Fitting an antibody to the sheet and loops of CyaY

This site on CyaY, an iron-sulfur cluster assembly protein from Photobacterium profundum, poses a mixed chemical problem. Its strands display aromatic rings beside polar groups, while its loops offer exposed backbone and positive charge. A binder must cover the nonpolar surfaces and also find partners for the polar groups it shields from water.

Target sequence: MMNDTEFHKLVDHALMIIEEGIDESGADIESETTGNVLTLEFENRSQIVINRQEPLHELWLASKSGGYHFKYNNGEWHCTRSGEEFFALVKRECSVHAGETVDWS

Starting antibody Fv: VH: EVTLKESGPALVKPTQTLTLTCTFSGFSLATSKINAGWIRQPPGKALEWLANILFNDDKGYNPSLKNRLTISKDTSKNQVVLTMTNMDPVDTATYYCARELMWRFTVWGQGTMVTVSS VL: DIQMTQSPSSLSASVGDRVTITCLASEDLFGQLAWYQQKPGKAPKLLIYAADNLESGVPSRFSGSGSGTDYTLTISSLQPEDFATYYCQQTYIDVLTFGGGTKVEIK

Residues are numbered sequentially along each chain. All structures and changes in binding described here come from computation, not experiment. Each candidate is compared with the parent sequence, the best design so far.

1. Heavy-chain N35W with light-chain F30W ranks far worse. In the parent sequence, N35 in CDR-H1 hydrogen-bonds to the backbone of target R81, and F30 in CDR-L1 rests against target V49. The candidate has no reliable bound model. Tryptophan may be too bulky at either position.

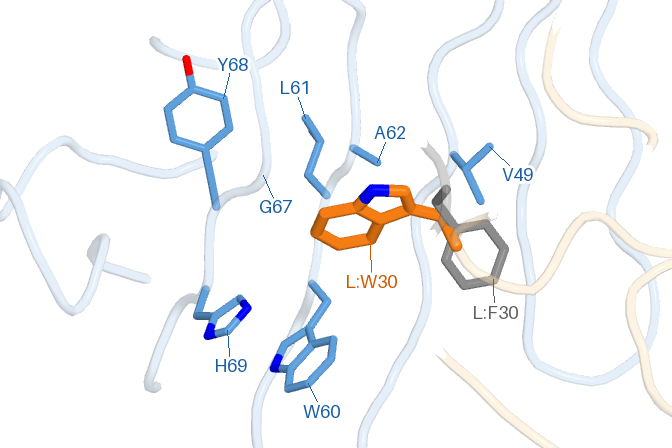
Light-chain F30W near target V49 and W60, with the old side chain gray, the new one orange and target residues blue. Here and below, any dashes link polar atoms that lie close in one sampled model; the text goes by what most predictions agree on, which may be fewer bonds.

2. Heavy-chain F55W with light-chain Q32S also ranks far worse. F55 in CDR-H2 covers target R81 and S82, while Q32 in CDR-L1 hydrogen-bonds to the backbone of target S63 and G67. Serine may be too short to reach these partners, but the new placement is uncertain.

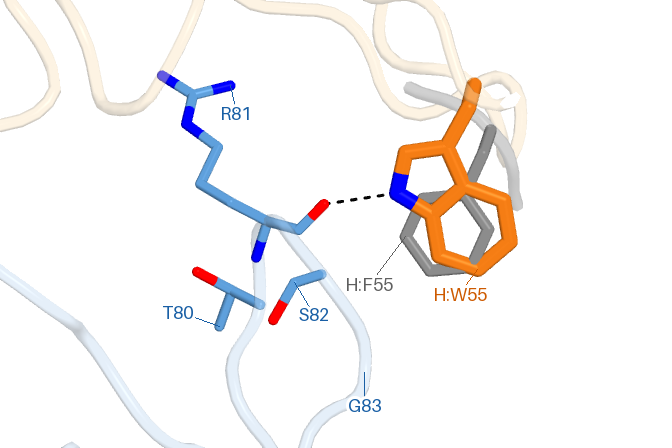
Heavy-chain F55W beside target R81 and S82.

3. Pairing heavy-chain L54D with light-chain D94W gives a far worse rank. L54 in CDR-H2 lies against target R81, and D94 in CDR-L3 hydrogen-bonds to target H69. The edits put a charge at a nonpolar contact and a large ring at a polar one, which may explain why no convincing complex emerges.

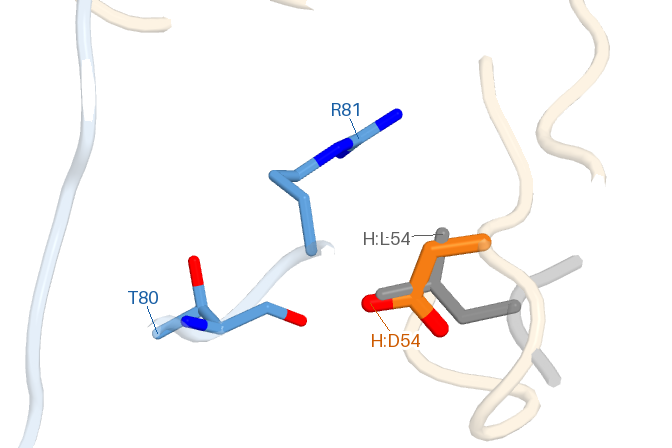
Heavy-chain L54D beside target T80 and R81.

4. Light-chain Q32F and I93T together rank far worse. Phenylalanine cannot reproduce glutamine's hydrogen bonds, and threonine shrinks the CDR-L3 side chain that meets target W60. Without a dependable structure, their effects remain entangled.

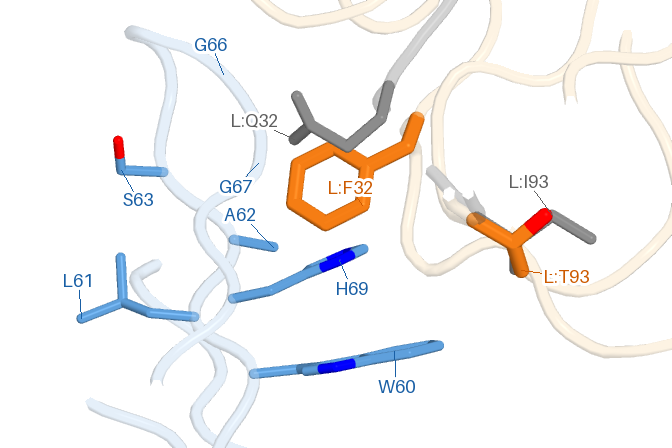
Light-chain Q32F and I93T with target W60, S63 and G67.

5. Heavy-chain S32N and W103L rank far better, and both enter the parent sequence. Position 32 in CDR-H1 makes no lasting contact before or after. In CDR-H3, W103 touches target H69 and R81, whereas leucine keeps only R81. Meanwhile, heavy-chain M102 reaches target C79, and light-chain D94 gains a salt bridge to R81. The smaller side chain may let neighbouring residues settle, although neither edit is tested alone.

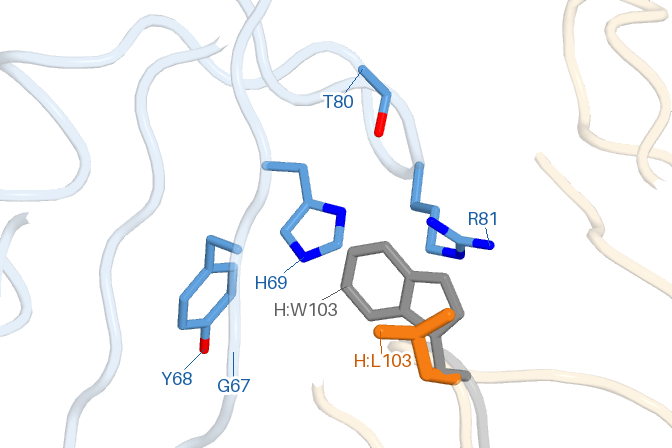
Heavy-chain W103L near target H69 and R81.

6. The candidate with light-chain Q32W and I93V ranks far worse. Valine only trims the side chain facing target W60, but tryptophan puts a large ring where glutamine fits against target A62, G66 and G67. That seems the likelier problem, though the antibody cannot be placed reliably.

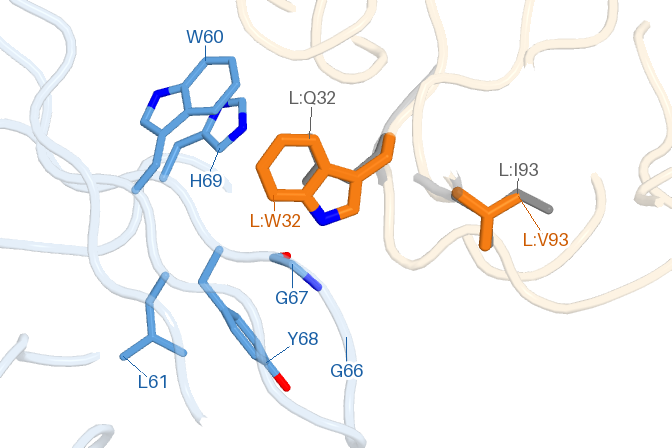
Light-chain Q32W and I93V near target W60 and G67, with the old binder overlaid on the new pose.

7. Heavy-chain M102Q with L103F ranks better, and both edits carry forward. Glutamine keeps methionine's contact with target Y68 but gives up C79 and R81. Phenylalanine retains target R81 and recovers H69. A modest ring plausibly suits the flat faces of histidine and arginine, though glutamine may share the credit.

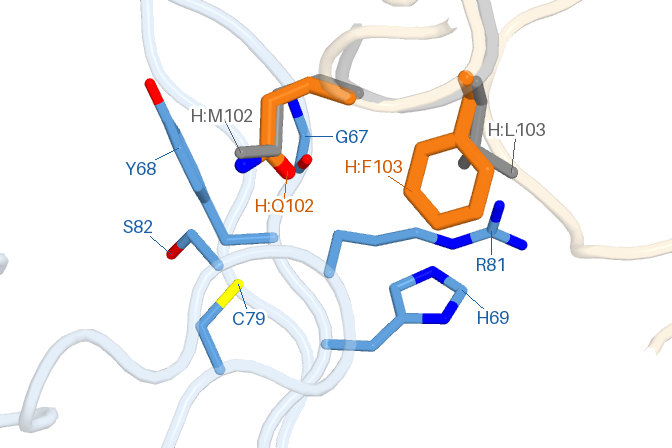
Heavy-chain M102Q and L103F among target Y68, H69 and R81.

8. With heavy-chain F103M and light-chain F30R, the candidate ranks slightly worse. Methionine still meets target H69 and R81, and arginine still meets target V49. These unchanged partners leave the small decline unexplained.

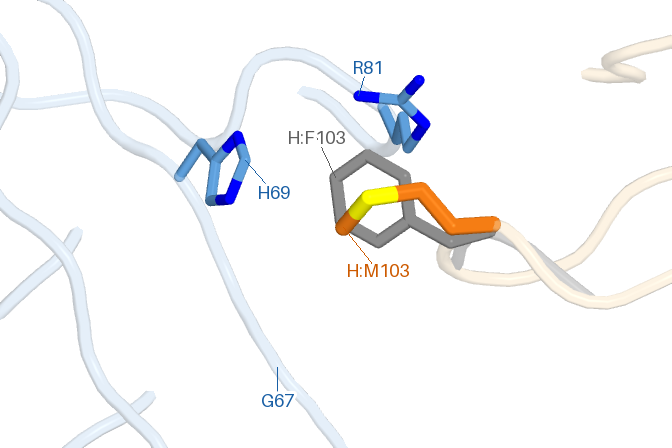
Heavy-chain F103M with target G67, H69 and R81.

9. Light-chain Q32P and Y92S rank far worse. In the parent sequence, Q32 now bonds to the backbone of target S63, G66 and G67. Y92 in CDR-L3 leans on target W60, hydrogen-bonds to target N51, and bonds through its backbone to target H69. Losing both the amide and the ring probably removes important anchors, and no clear binding mode is predicted.

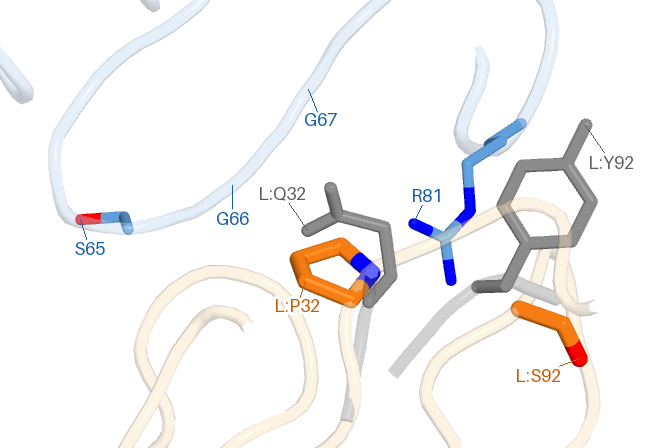
Light-chain Q32P and Y92S near target G66, G67 and R81, with the old binder overlaid on the new pose.

10. Light-chain Q32K with Y92I likewise ranks far worse. Lysine donates hydrogen bonds but cannot accept them as glutamine does, and isoleucine offers target W60 no aromatic face. Either difference could matter, but the modelled complex is too uncertain to say.

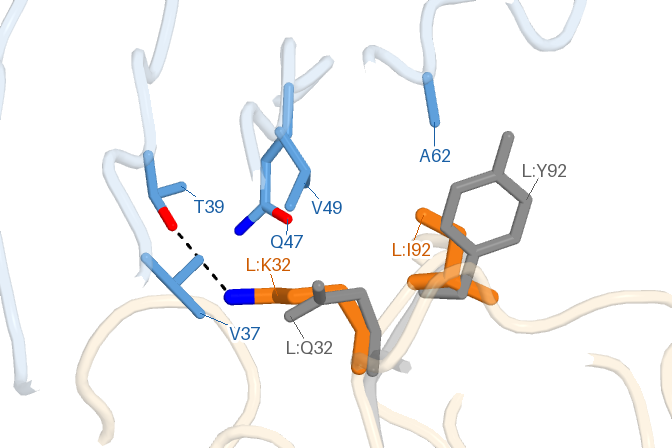
Light-chain Q32K and Y92I near target V49 and A62, with the old binder overlaid on the new pose.

11. Combining heavy-chain F55W and Q102D gives a candidate that ranks far worse. Tryptophan bonds to the backbone of target R81 and touches S82 and G83, while aspartate stays against target Y68. However, heavy-chain K33 loses its bond to the S82 backbone, and light-chain D94 loses its salt bridge to R81. These losses may outweigh the local gains.

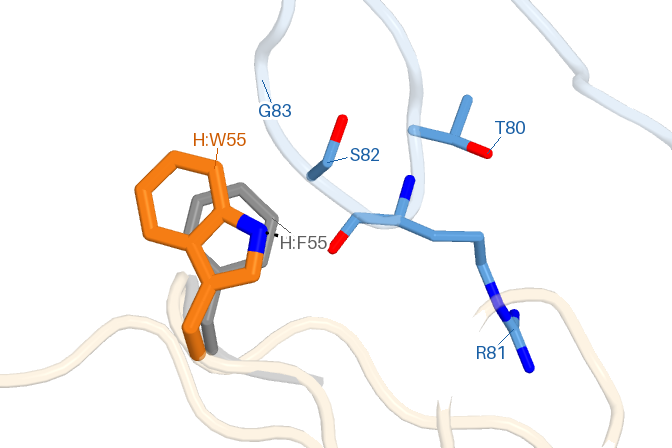
Heavy-chain F55W against target R81, S82 and G83.

12. Heavy-chain F103G with light-chain Q32F ranks far worse. Glycine removes the side chain covering target H69 and R81, while phenylalanine removes the amide that bonds to target backbone. Both chains probably lose support, and no trustworthy arrangement results.

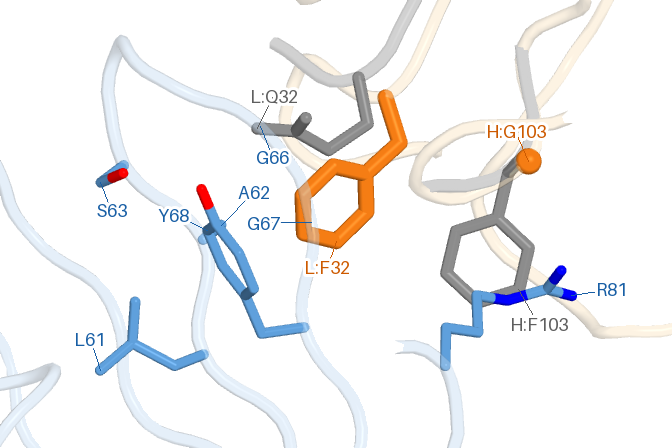
Light-chain Q32F and heavy-chain F103G with target S63, G67 and R81.

13. Heavy-chain Q102M and F103W, which restore the starting CDR-H3, rank far worse. Methionine regains target C79 and R81, and tryptophan keeps H69 and R81. Yet light-chain F30 leaves target V49, and light-chain Q32 loses its A62 contact and S63 bond. Extra bulk in CDR-H3 may therefore disturb how the light chain sits.

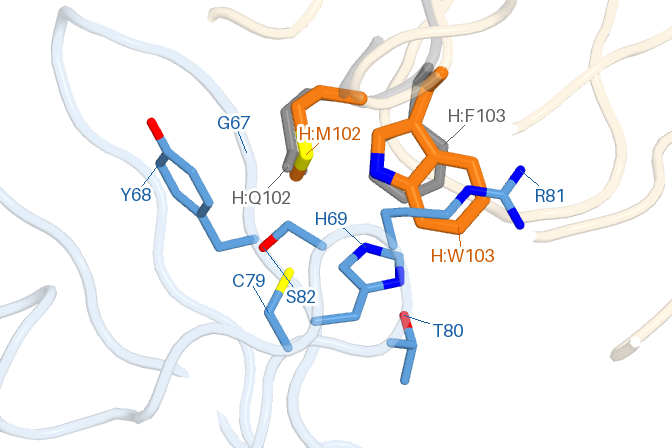
Heavy-chain Q102M and F103W among target Y68, H69, C79 and R81.

14. The heavy-chain pair F55L and Q102Y ranks worse. Tyrosine keeps target Y68, adds R81 and S82, and hydrogen-bonds to S82. Leucine, however, only grazes R81 and S82, and heavy-chain K33 loses its bond to the S82 backbone. The new contacts apparently fail to compensate.

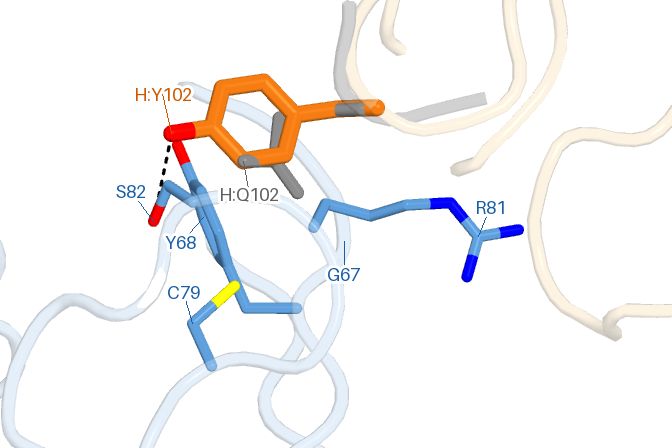
Heavy-chain Q102Y beside target Y68, R81 and S82.

15. Heavy-chain G60Y with light-chain I93T ranks slightly better and becomes the parent sequence. In CDR-H2, tyrosine reaches target R81 where glycine has no stable contact. Threonine preserves the contact with target W60, and heavy-chain F103 gains target G67. Fuller cover of R81 may help, though the edits are not separated. Threonine's acceptance here points to Q32F as the likelier fault in candidate 4.

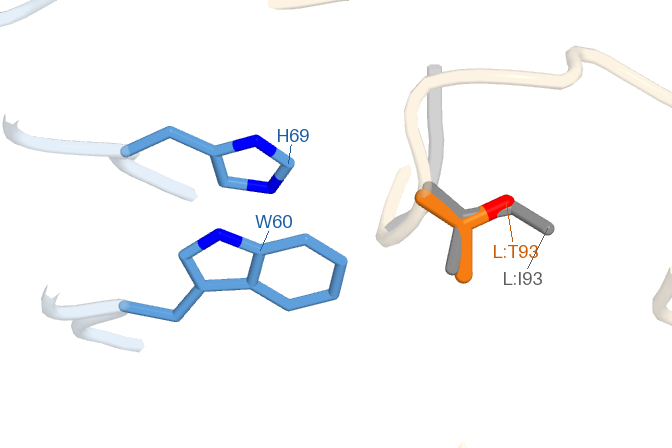
Light-chain I93T beside target W60 and H69.

16. Light-chain A50L and N53L, both in CDR-L2, rank far worse. L50 presses on target S65 and G66, which alanine only brushes, but L53 forfeits asparagine's bond to the target K64 backbone. Despite gains that include a salt bridge from light-chain D52 to K64, heavy-chain K33, N35 and Y60 lose contacts with target S82 or R81. Added bulk at one edge may tilt the antibody away from the other.

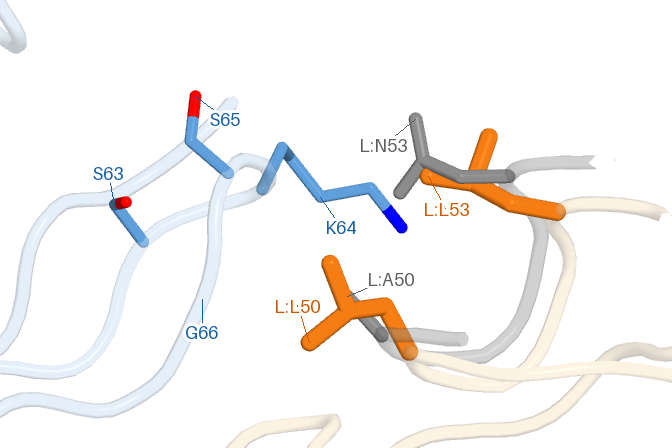
Light-chain A50L and N53L along target K64, S65 and G66.

The best design is candidate 15, which ranks far better than the start and has a confidently predicted interface. It carries heavy-chain S32N, G60Y, M102Q and W103F, plus light-chain I93T.

Final sequence: VH: EVTLKESGPALVKPTQTLTLTCTFSGFSLATNKINAGWIRQPPGKALEWLANILFNDDKYYNPSLKNRLTISKDTSKNQVVLTMTNMDPVDTATYYCARELQFRFTVWGQGTMVTVSS VL: DIQMTQSPSSLSASVGDRVTITCLASEDLFGQLAWYQQKPGKAPKLLIYAADNLESGVPSRFSGSGSGTDYTLTISSLQPEDFATYYCQQTYTDVLTFGGGTKVEIK

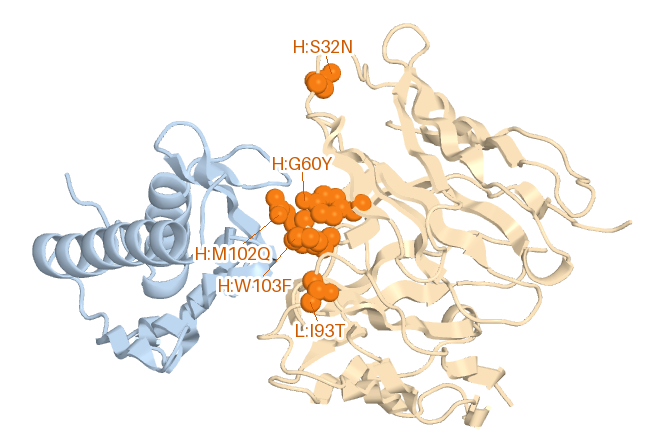
The final complex, with the target pale blue, the binder pale orange and side chains that differ from the start as orange spheres.

The predictions favor a binder that surrounds target R81 while holding the backbone from target S63 to G67. Around R81, heavy-chain L54, F55, Y60 and F103 supply nonpolar and aromatic surface, heavy-chain E100 and light-chain D94 supply negative charge, and heavy-chain K33 and N35 bond to the loop's backbone. In CDR-H3, the preferred pairing is a neutral amide at 102 against target Y68 and a single ring at 103 against target H69.

On the light chain, the models favor glutamine at 32 and asparagine at 53 for bonding to target backbone, aromatic residues at 30 and 92 against target V49 and W60, and a branched side chain at 93. Every candidate that replaces light-chain Q32 ranks far worse, though always alongside another edit. The predictions argue against removing these amides, and against added bulk that wins a local contact at the expense of hydrogen bonds elsewhere.